Designing a minibinder against an arthropod plectin/eS10 domain

The target was a plectin/eS10 N-terminal domain-containing protein from Arthropoda.

Target sequence: MFIPKQLRTTIYGHLFREGVLVAQKNFHPKAMHPDLTKIPNLVVYKTMQSLVSKGYLKEQFNWRHHYWTLTDEGIEYLSAVLNLPANVVPTTVIQKPRPGASIRGSTRP

Starting binder: NRAIRQVLRILKIHLRYPDDPYNRRLFRRLIRRVERIKESGGSIREVIRVLERAEPYFKGEGKSMIKFLIQILRESQ

A model of the two together, with the target as the first chain:
């Protein structure tokens, strides 16, 4: 299935930020993903299938939903594909507490 | 803990989906309990216990989702 790069990047960005993705097993063409509201569930599913086959996601499902969680390899892959700095991590990864951490005058250009 | 944050994210996403109102109420209560454990520095085992005790009260697809969350936590140990 061909998926336009714009849609794939949108799905990848969402998945990376969340660290997980849930989609309904409702593949009607007008059935959109509730968090990716312009993207049909089938497109989300096919994109996730590609990542599962490469070992970047773990997949589980029941009779109504698919569930995906990022693996460590998947985090590294998506970070590279999305050209993200190494310190940007999914919300599912524990971030070190910012208060009391060394804040060394990093600037935002 | 990453596994606990994954579980919480999945639970919160499920609240946004159309679902049985009975299960939705149980999801809210479960989220509060898991959040309290996470913020108090509780262990993966404590979260597993909470999910196991809650599982019988879920119906249909909610029950199978709870089993999946337990599996995520067990695999993270």
């Amino acid at each position: 299935m061909f998926i336009p790069k714009q849609l794939r990047t949108t799905i990848y960005g969402h998945l990376f930020r969340e660290g997980v993705l849930v989609a309904q097993k409702n593949f009607h063409p007008k059935a959109m993903h509730p968090d990716l509201t312009k993207i049909p569930n089938l497109v989300v599913y096919k994109t996730m299938q590609s990542l599962v086959s490469k070992g970047y996601l773990k997949e589980q499902f029941n009779w109504r939903h698919h569930y995906w969680t990022l693996t460590d390899e998947g985090i590294e892959y998506l970070s590279a594909v999305l050209n993200l700095p190494a310190n940007v991590v999914p919300t599912t990864v524990i971030q070190k507490p910012r208060p009391g951490a060394s804040i060394r005058g990093s600037t935002r250009p | 803990n990453r596994a606990i944050r994954q579980v919480l994210r999945i639970l919160k996403i499920h609240l946004r989906y159309p679902d049985d109102p009975y299960n939705r109420r149980l999801f809210r209560r479960l989220i509060r309990r898991v959040e309290r454990i996470k913020e108090s520095g509780g262990s993966i085992r404590e979260v597993i216990r909470v999910l196991e005790r809650a599982e019988p009260y879920f119906k249909g697809e909610g029950k199978s989702m709870i089993k999946f969350l337990i599996q995520i936590l067990r695999e993270s140990q």

Every structure and outcome described here was predicted by computation, and none was measured.

The first variant carried Arg9→Phe in the binder's first helix and was predicted to bind less readily than the starting design, which remained the incumbent, or best design so far. Arginine had formed a salt bridge with target Glu18 and lain against target Val20. Phenylalanine cannot pair with a charge, a plausible cause, although the variant could not be placed reliably on the target.

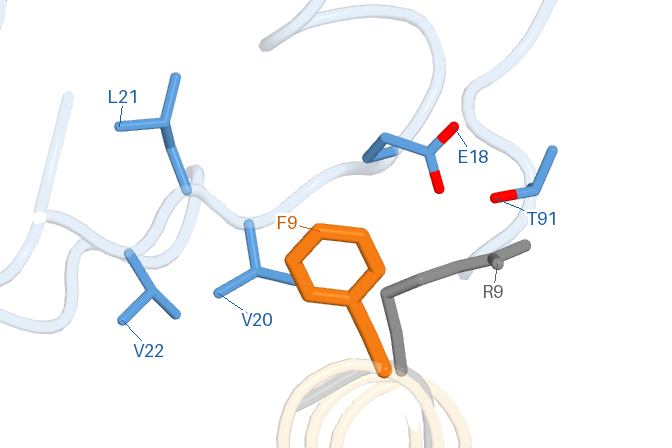
Arg9→Phe near target Glu18 and Val20, with the old side chain gray, the new one orange and target residues blue. In every panel, a dashed line is a polar contact in that particular model; the text goes by what most predictions agree on, which may be fewer bonds.

With His14→Ala, further along that helix, predicted binding came out stronger, and the variant became the incumbent. Histidine had touched target His65 and hydrogen-bonded to target Tyr67, whereas alanine only grazed target Trp63 and Tyr67. Meanwhile, binder Gln6 and Arg9 gained hydrogen bonds to the target backbone at Leu70 and Glu18, respectively. Removing the ring may have let the helix settle more favorably.

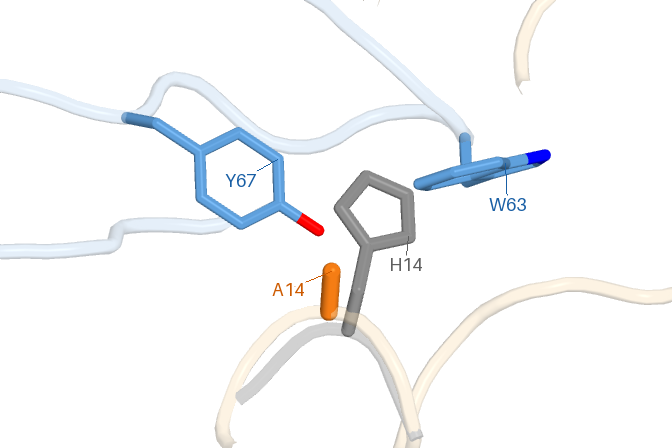
His14→Ala near target Trp63 and Tyr67, with the old binder laid onto the new pose.

The consequence of Ile10→Leu in the first helix was strengthened binding in the prediction, and the replacement was kept. Isoleucine had rested on target Val20 and Thr69; leucine held both and also reached target Tyr67. Leucine branches further from the backbone, which probably suited this largely nonpolar strand surface.

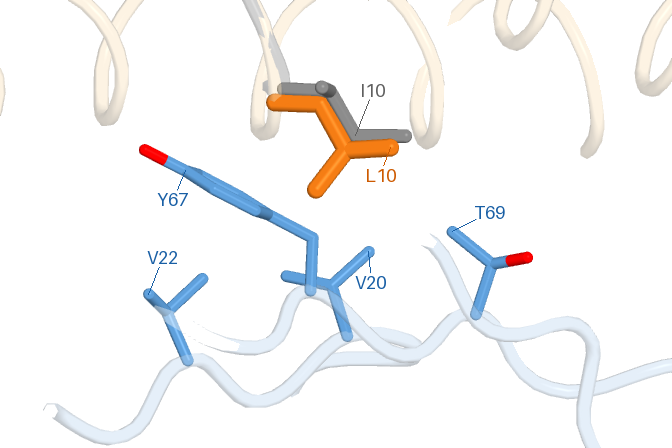
Ile10→Leu among target Val20, Val22, Tyr67 and Thr69.

In terms of predicted binding, the Met65→Gln variant was severely impaired and was discarded. From the fourth helix, methionine had nestled against target Asn62, Trp63 and Tyr67. No dependable arrangement emerged with glutamine. The two side chains are similar in length, so the likely difficulty was placing a polar amide where a hydrophobic group had met aromatic rings.

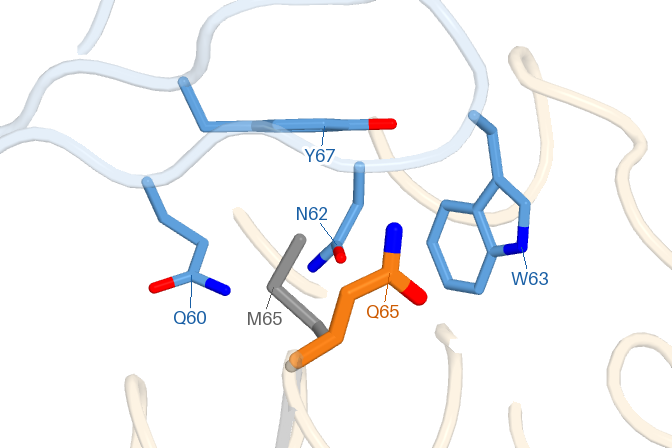
Met65→Gln laid onto the earlier pose, near target Asn62, Trp63 and Tyr67.

Carrying Arg9→Ile, Leu10→Gln and Glu61→Ser, the modelled complex appeared far less stable than the incumbent's, and its geometry was uncertain. The replacements removed the charge that paired with target Glu18, made the contact with target Val20 and Tyr67 polar, and shortened a fourth-helix side chain beside target Trp63. Their effects could not be separated, and none was retained.

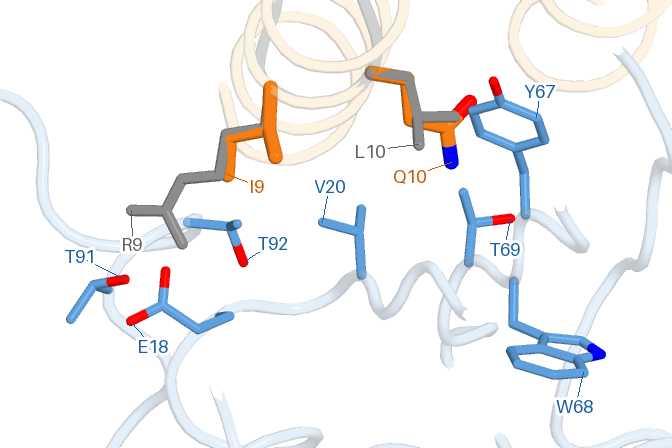
Arg9→Ile and Leu10→Gln laid onto the earlier pose, near target Glu18, Val20 and Tyr67.

The Leu10→Val variant was expected to bind less avidly than the incumbent, so leucine stayed. Valine still met target Val20 and Tyr67 but no longer reached target Thr69. Taken with the earlier isoleucine, this suggested that hydrophobicity alone was insufficient: leucine's shape, or its greater preference for helices, seemed to matter too.

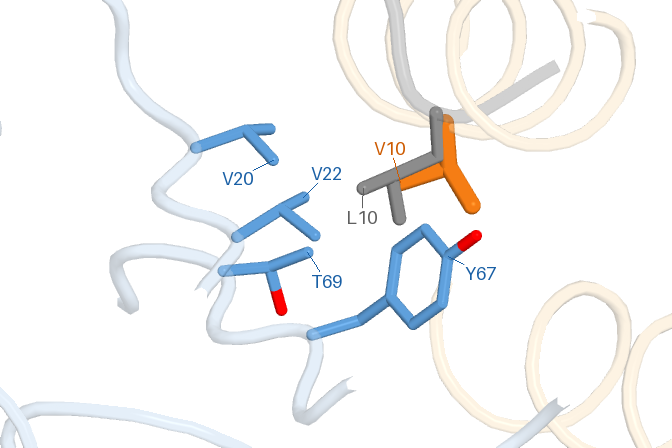
Leu10→Val among target Val20, Tyr67 and Thr69.

Given Asn1→Leu at its amino terminus, the binder was predicted to engage the target less readily, and asparagine was retained. Either residue merely brushed target Thr92. Binder Arg5 lost a contact with target Gln95 and binder Arg9 gained one with target Val20, but these shifts offered no clear explanation.

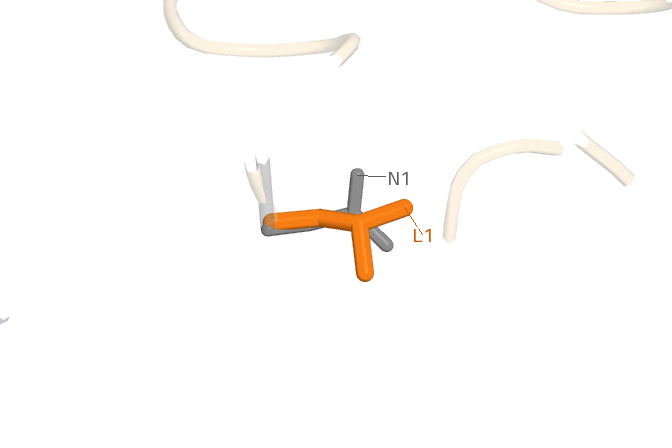
Asn1→Leu, with no target residue close enough to be drawn.

With Gln6→Ala in the first helix, computed binding came out weaker, and the incumbent stood. Glutamine had hydrogen-bonded to the target backbone at Gly19 and Leu70 while lying against target Val20 and Thr92. Alanine only skimmed the surface, and binder Arg2 and Arg5 also lost contact with target Thr92. The amide therefore seemed to anchor this end of the helix.

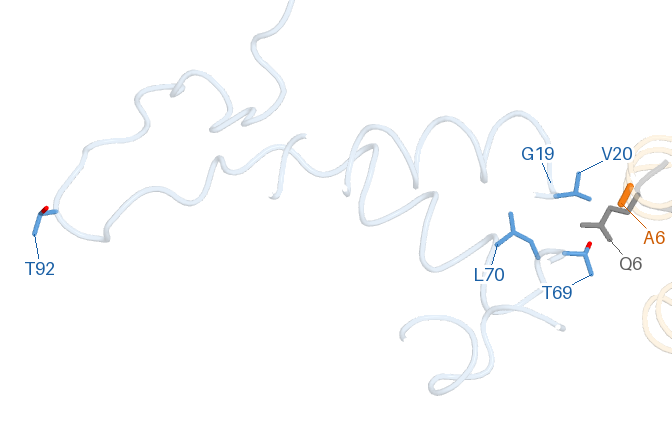
Gln6→Ala near target Gly19, Val20, Leu70 and Thr92.

The predicted consequence of Glu61→Lys was greatly weakened binding, and it was rejected. Like glutamate, lysine lay against target Asn62 and Trp63, although a hydrogen bond to the Trp63 backbone gave way to a backbone bond with Asn62, and binder Pro18 lost touch with Trp63. These modest changes hardly explained so large a loss. Charge repulsion was a possibility, since the glutamate had paired with target Arg64 in the starting design.

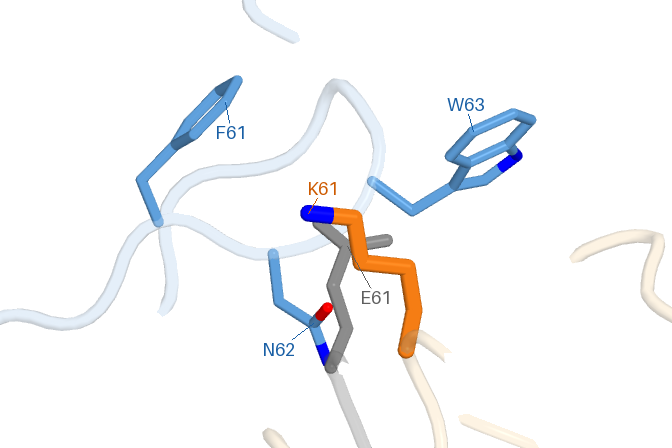
Glu61→Lys beside target Phe61, Asn62 and Trp63.

As for binding, the Glu39→Tyr variant was predicted to be essentially unchanged, and it was not adopted. Neither residue at this second-helix position made a lasting contact with the target, which probably explained why so different a side chain was tolerated.

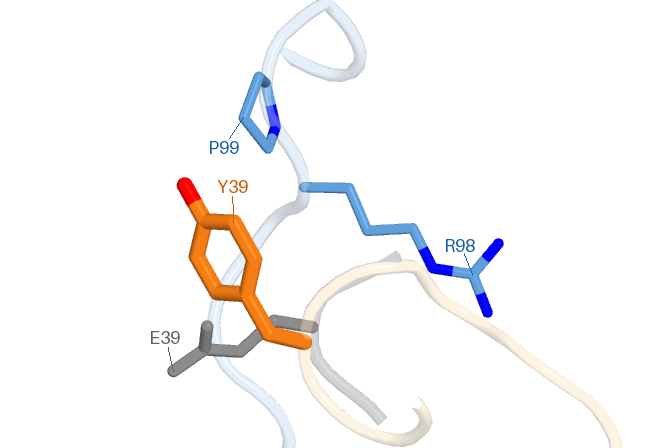
Glu39→Tyr with target Arg98 and Pro99.

Bearing Arg2→Leu, Asp19→Glu and Glu39→Tyr, the computed complex appeared much less stable, and the set was dropped. In the first helix, leucine preserved contact with target Thr92 and Val93 but lost arginine's salt bridge to target Asp72 and its hydrogen bond to the target backbone at Leu70. Binder loop residue 19 gave up a glancing contact with target Arg64, while binder Tyr39 met target Arg98. Because the tyrosine had been neutral alone and the aspartate was peripheral, losing Arg2 was the likeliest cause, though no variant isolated it.

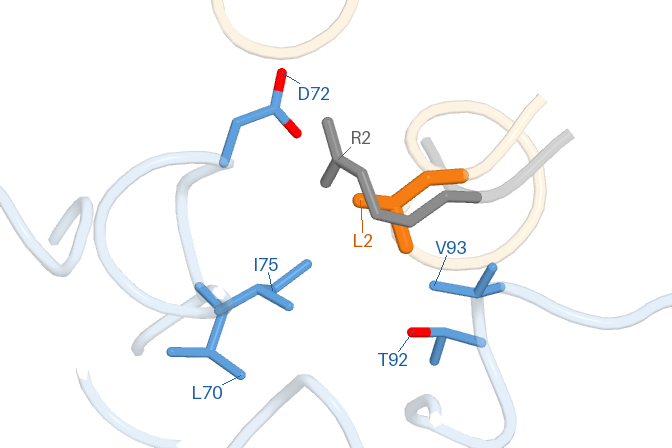
Arg2→Leu near target Leu70, Asp72, Thr92 and Val93.

The variant combining Gln6→Arg, Leu10→Glu and Phe68→Gln was expected to bind far less avidly than the incumbent and was set aside. It yielded no trustworthy bound structure. It had replaced a backbone-binding amide, put a charge where leucine met target Val20, and removed a fourth-helix ring that lay along target Lys58, Glu59 and Gln60. Any of these could have contributed.

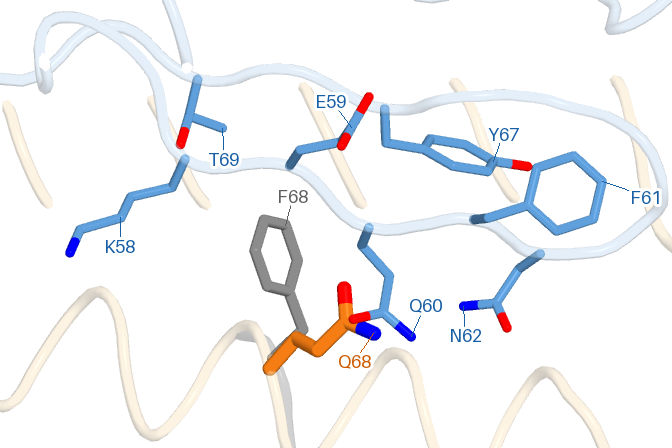
Phe68→Gln laid onto the earlier pose, near target Lys58, Glu59 and Gln60.

Given Gln6→Glu, the binder was predicted to bind much less readily, so glutamine stayed. Glutamate still touched target Val20 and Thr92, but exchanged the hydrogen bonds to the target backbone at Gly19 and Leu70 for one to target Thr69. A carboxylate cannot donate hydrogen bonds to backbone carbonyls and is costly to remove from water, which may explain why this near match in shape fared so poorly.

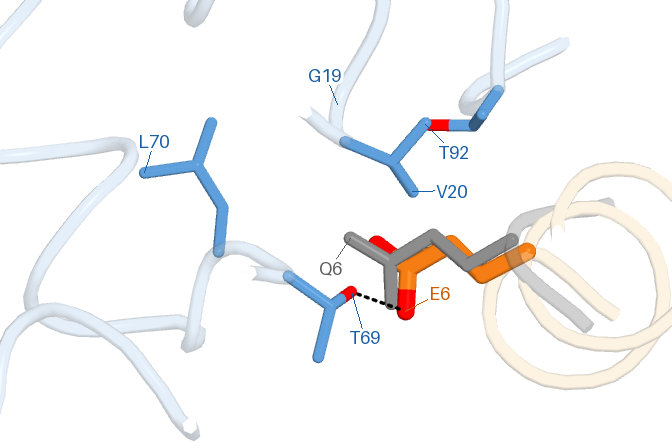
Gln6→Glu near target Gly19, Thr69 and Leu70.

With Pro18→Met, in the loop after the first helix, modelled binding came out stronger, giving a new incumbent. Both residues leaned on target Trp63, but binder Ala14 now sat against target Trp63 and Tyr67, and binder Glu61 gained a hydrogen bond to the tryptophan. The longer, more flexible methionine may have helped the binder close around this aromatic patch.

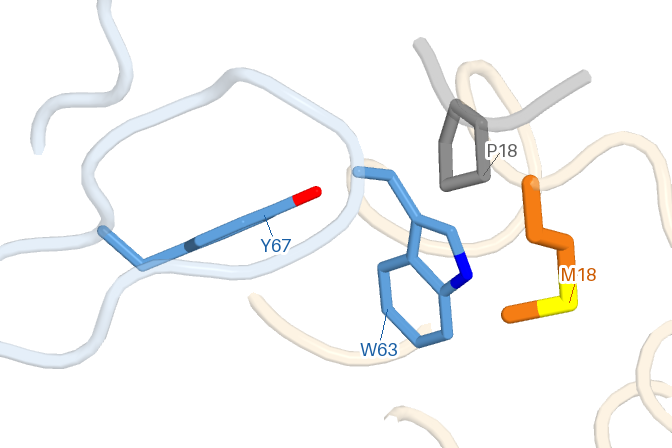
Pro18→Met beside target Trp63 and Tyr67.

The computed consequence of Phe68→Tyr was roughly preserved binding, and phenylalanine was kept. Tyrosine maintained the ring's contacts with target Lys58, Glu59 and Gln60 and added hydrogen bonds to target Lys58, Tyr67 and Thr69. However, binder Gln6 lost its own bond to that threonine. This exchange, together with the cost of stripping water from the hydroxyl, may have cancelled the gain.

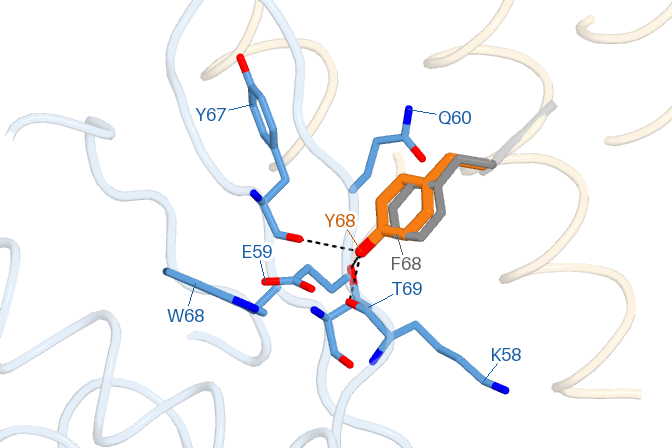
Phe68→Tyr near target Lys58, Gln60, Tyr67 and Thr69.

In predicted binding, the Tyr17→Phe variant was about unchanged, and the incumbent stood. At the end of the first helix, tyrosine had touched target Val22 and His65, while phenylalanine touched only the histidine. The hydroxyl apparently contributed little.

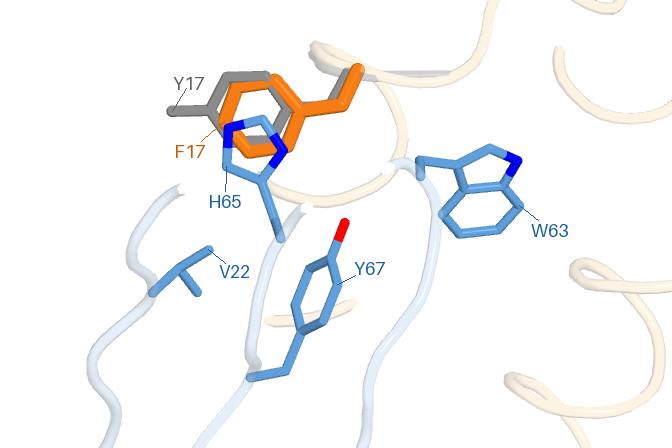
Tyr17→Phe near target Val22 and His65.

Carrying Tyr17→Glu, the modelled complex appeared less stable, and the replacement was not kept. Glutamate retained contact with target His65 and even hydrogen-bonded to it, but did not touch target Val22. Since phenylalanine had lost the valine contact without penalty, the missing ring or the added negative charge was the more probable cause.

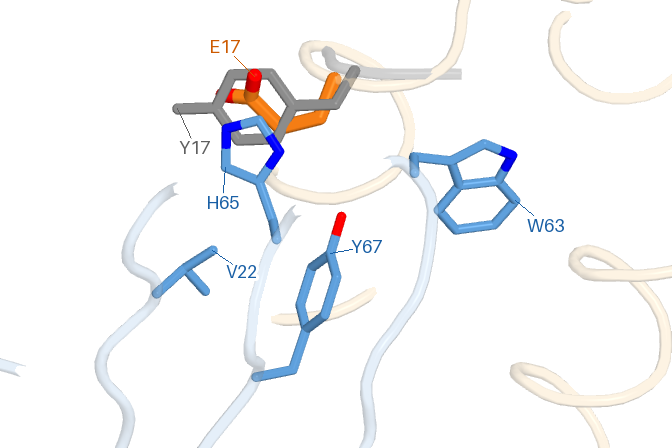
Tyr17→Glu near target Val22, His65 and Tyr67.

The variant with Ile13→Arg, Tyr17→His and Gly62→Ala was expected to bind more avidly than the incumbent and took its place. In the first helix, arginine kept isoleucine's contact with target Val22 and added a salt bridge to target Asp35. Histidine fitted against target Trp63, His65 and Tyr67, hydrogen-bonding to His65 and Tyr67. Alanine, like glycine, scarcely reached target Trp63, though it may have steadied the fourth helix. No single replacement could be given the credit.

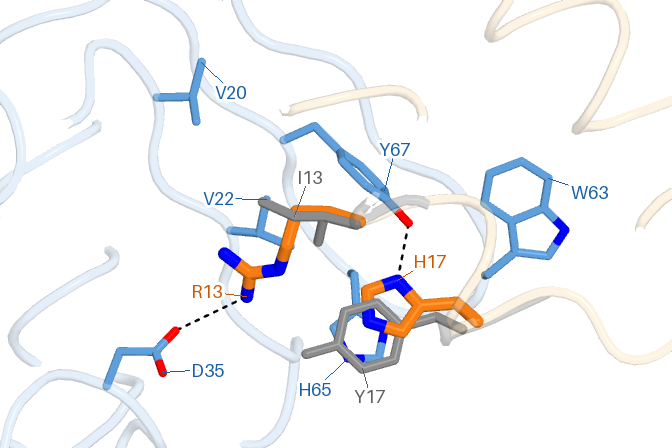
Tyr17→His and Ile13→Arg among target Val22, Asp35, Trp63, His65 and Tyr67.

That variant was the best overall. It combined Ile10→Leu, Ile13→Arg, His14→Ala, Tyr17→His, Pro18→Met and Gly62→Ala, and was predicted to bind far more strongly than the starting design, through a confidently modelled interface.

Final binder: NRAIRQVLRLLKRALRHMDDPYNRRLFRRLIRRVERIKESGGSIREVIRVLERAEPYFKGEAKSMIKFLIQILRESQ

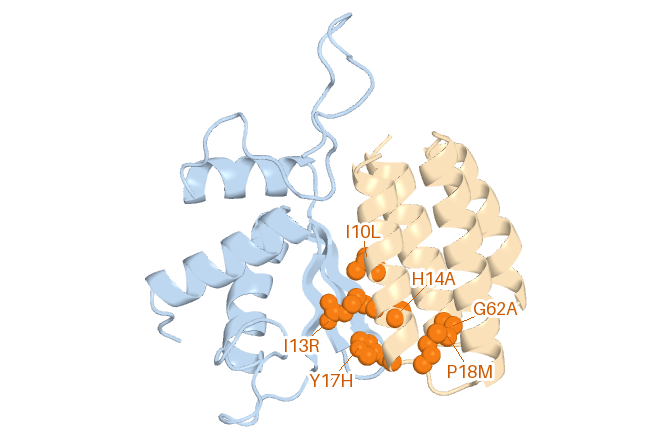
The whole final complex, with the target pale blue, the binder pale orange and side chains that differ from the start as orange spheres.

The predictions favored a binder that gripped this target with its first and fourth helices. Along the first, they favored arginines at positions 2, 9 and 13, opposite target Asp72, Glu18 and Asp35, although only position 9 was tested alone. They also preferred a neutral amide at position 6 to bond with the target backbone, and leucine at 10 to cover target Val20, Tyr67 and Thr69. Around target Trp63, His65 and Tyr67, the preferred binder had a small residue at 14, a ring at 17, methionines at 18 and 65, and glutamate at 61. Either phenylalanine or tyrosine served at binder position 68, along target Lys58 to Gln60.

The predictions argued against alanine or glutamate at binder position 6, phenylalanine at 9, beta-branched residues at 10, an acid at 17, lysine at 61 and a polar amide at 65. Polar residues at 10 also looked unfavorable, though they were tried only in combination. Added hydrogen bonds alone did not ensure better predicted binding; shape and charge apparently had to suit the site as well.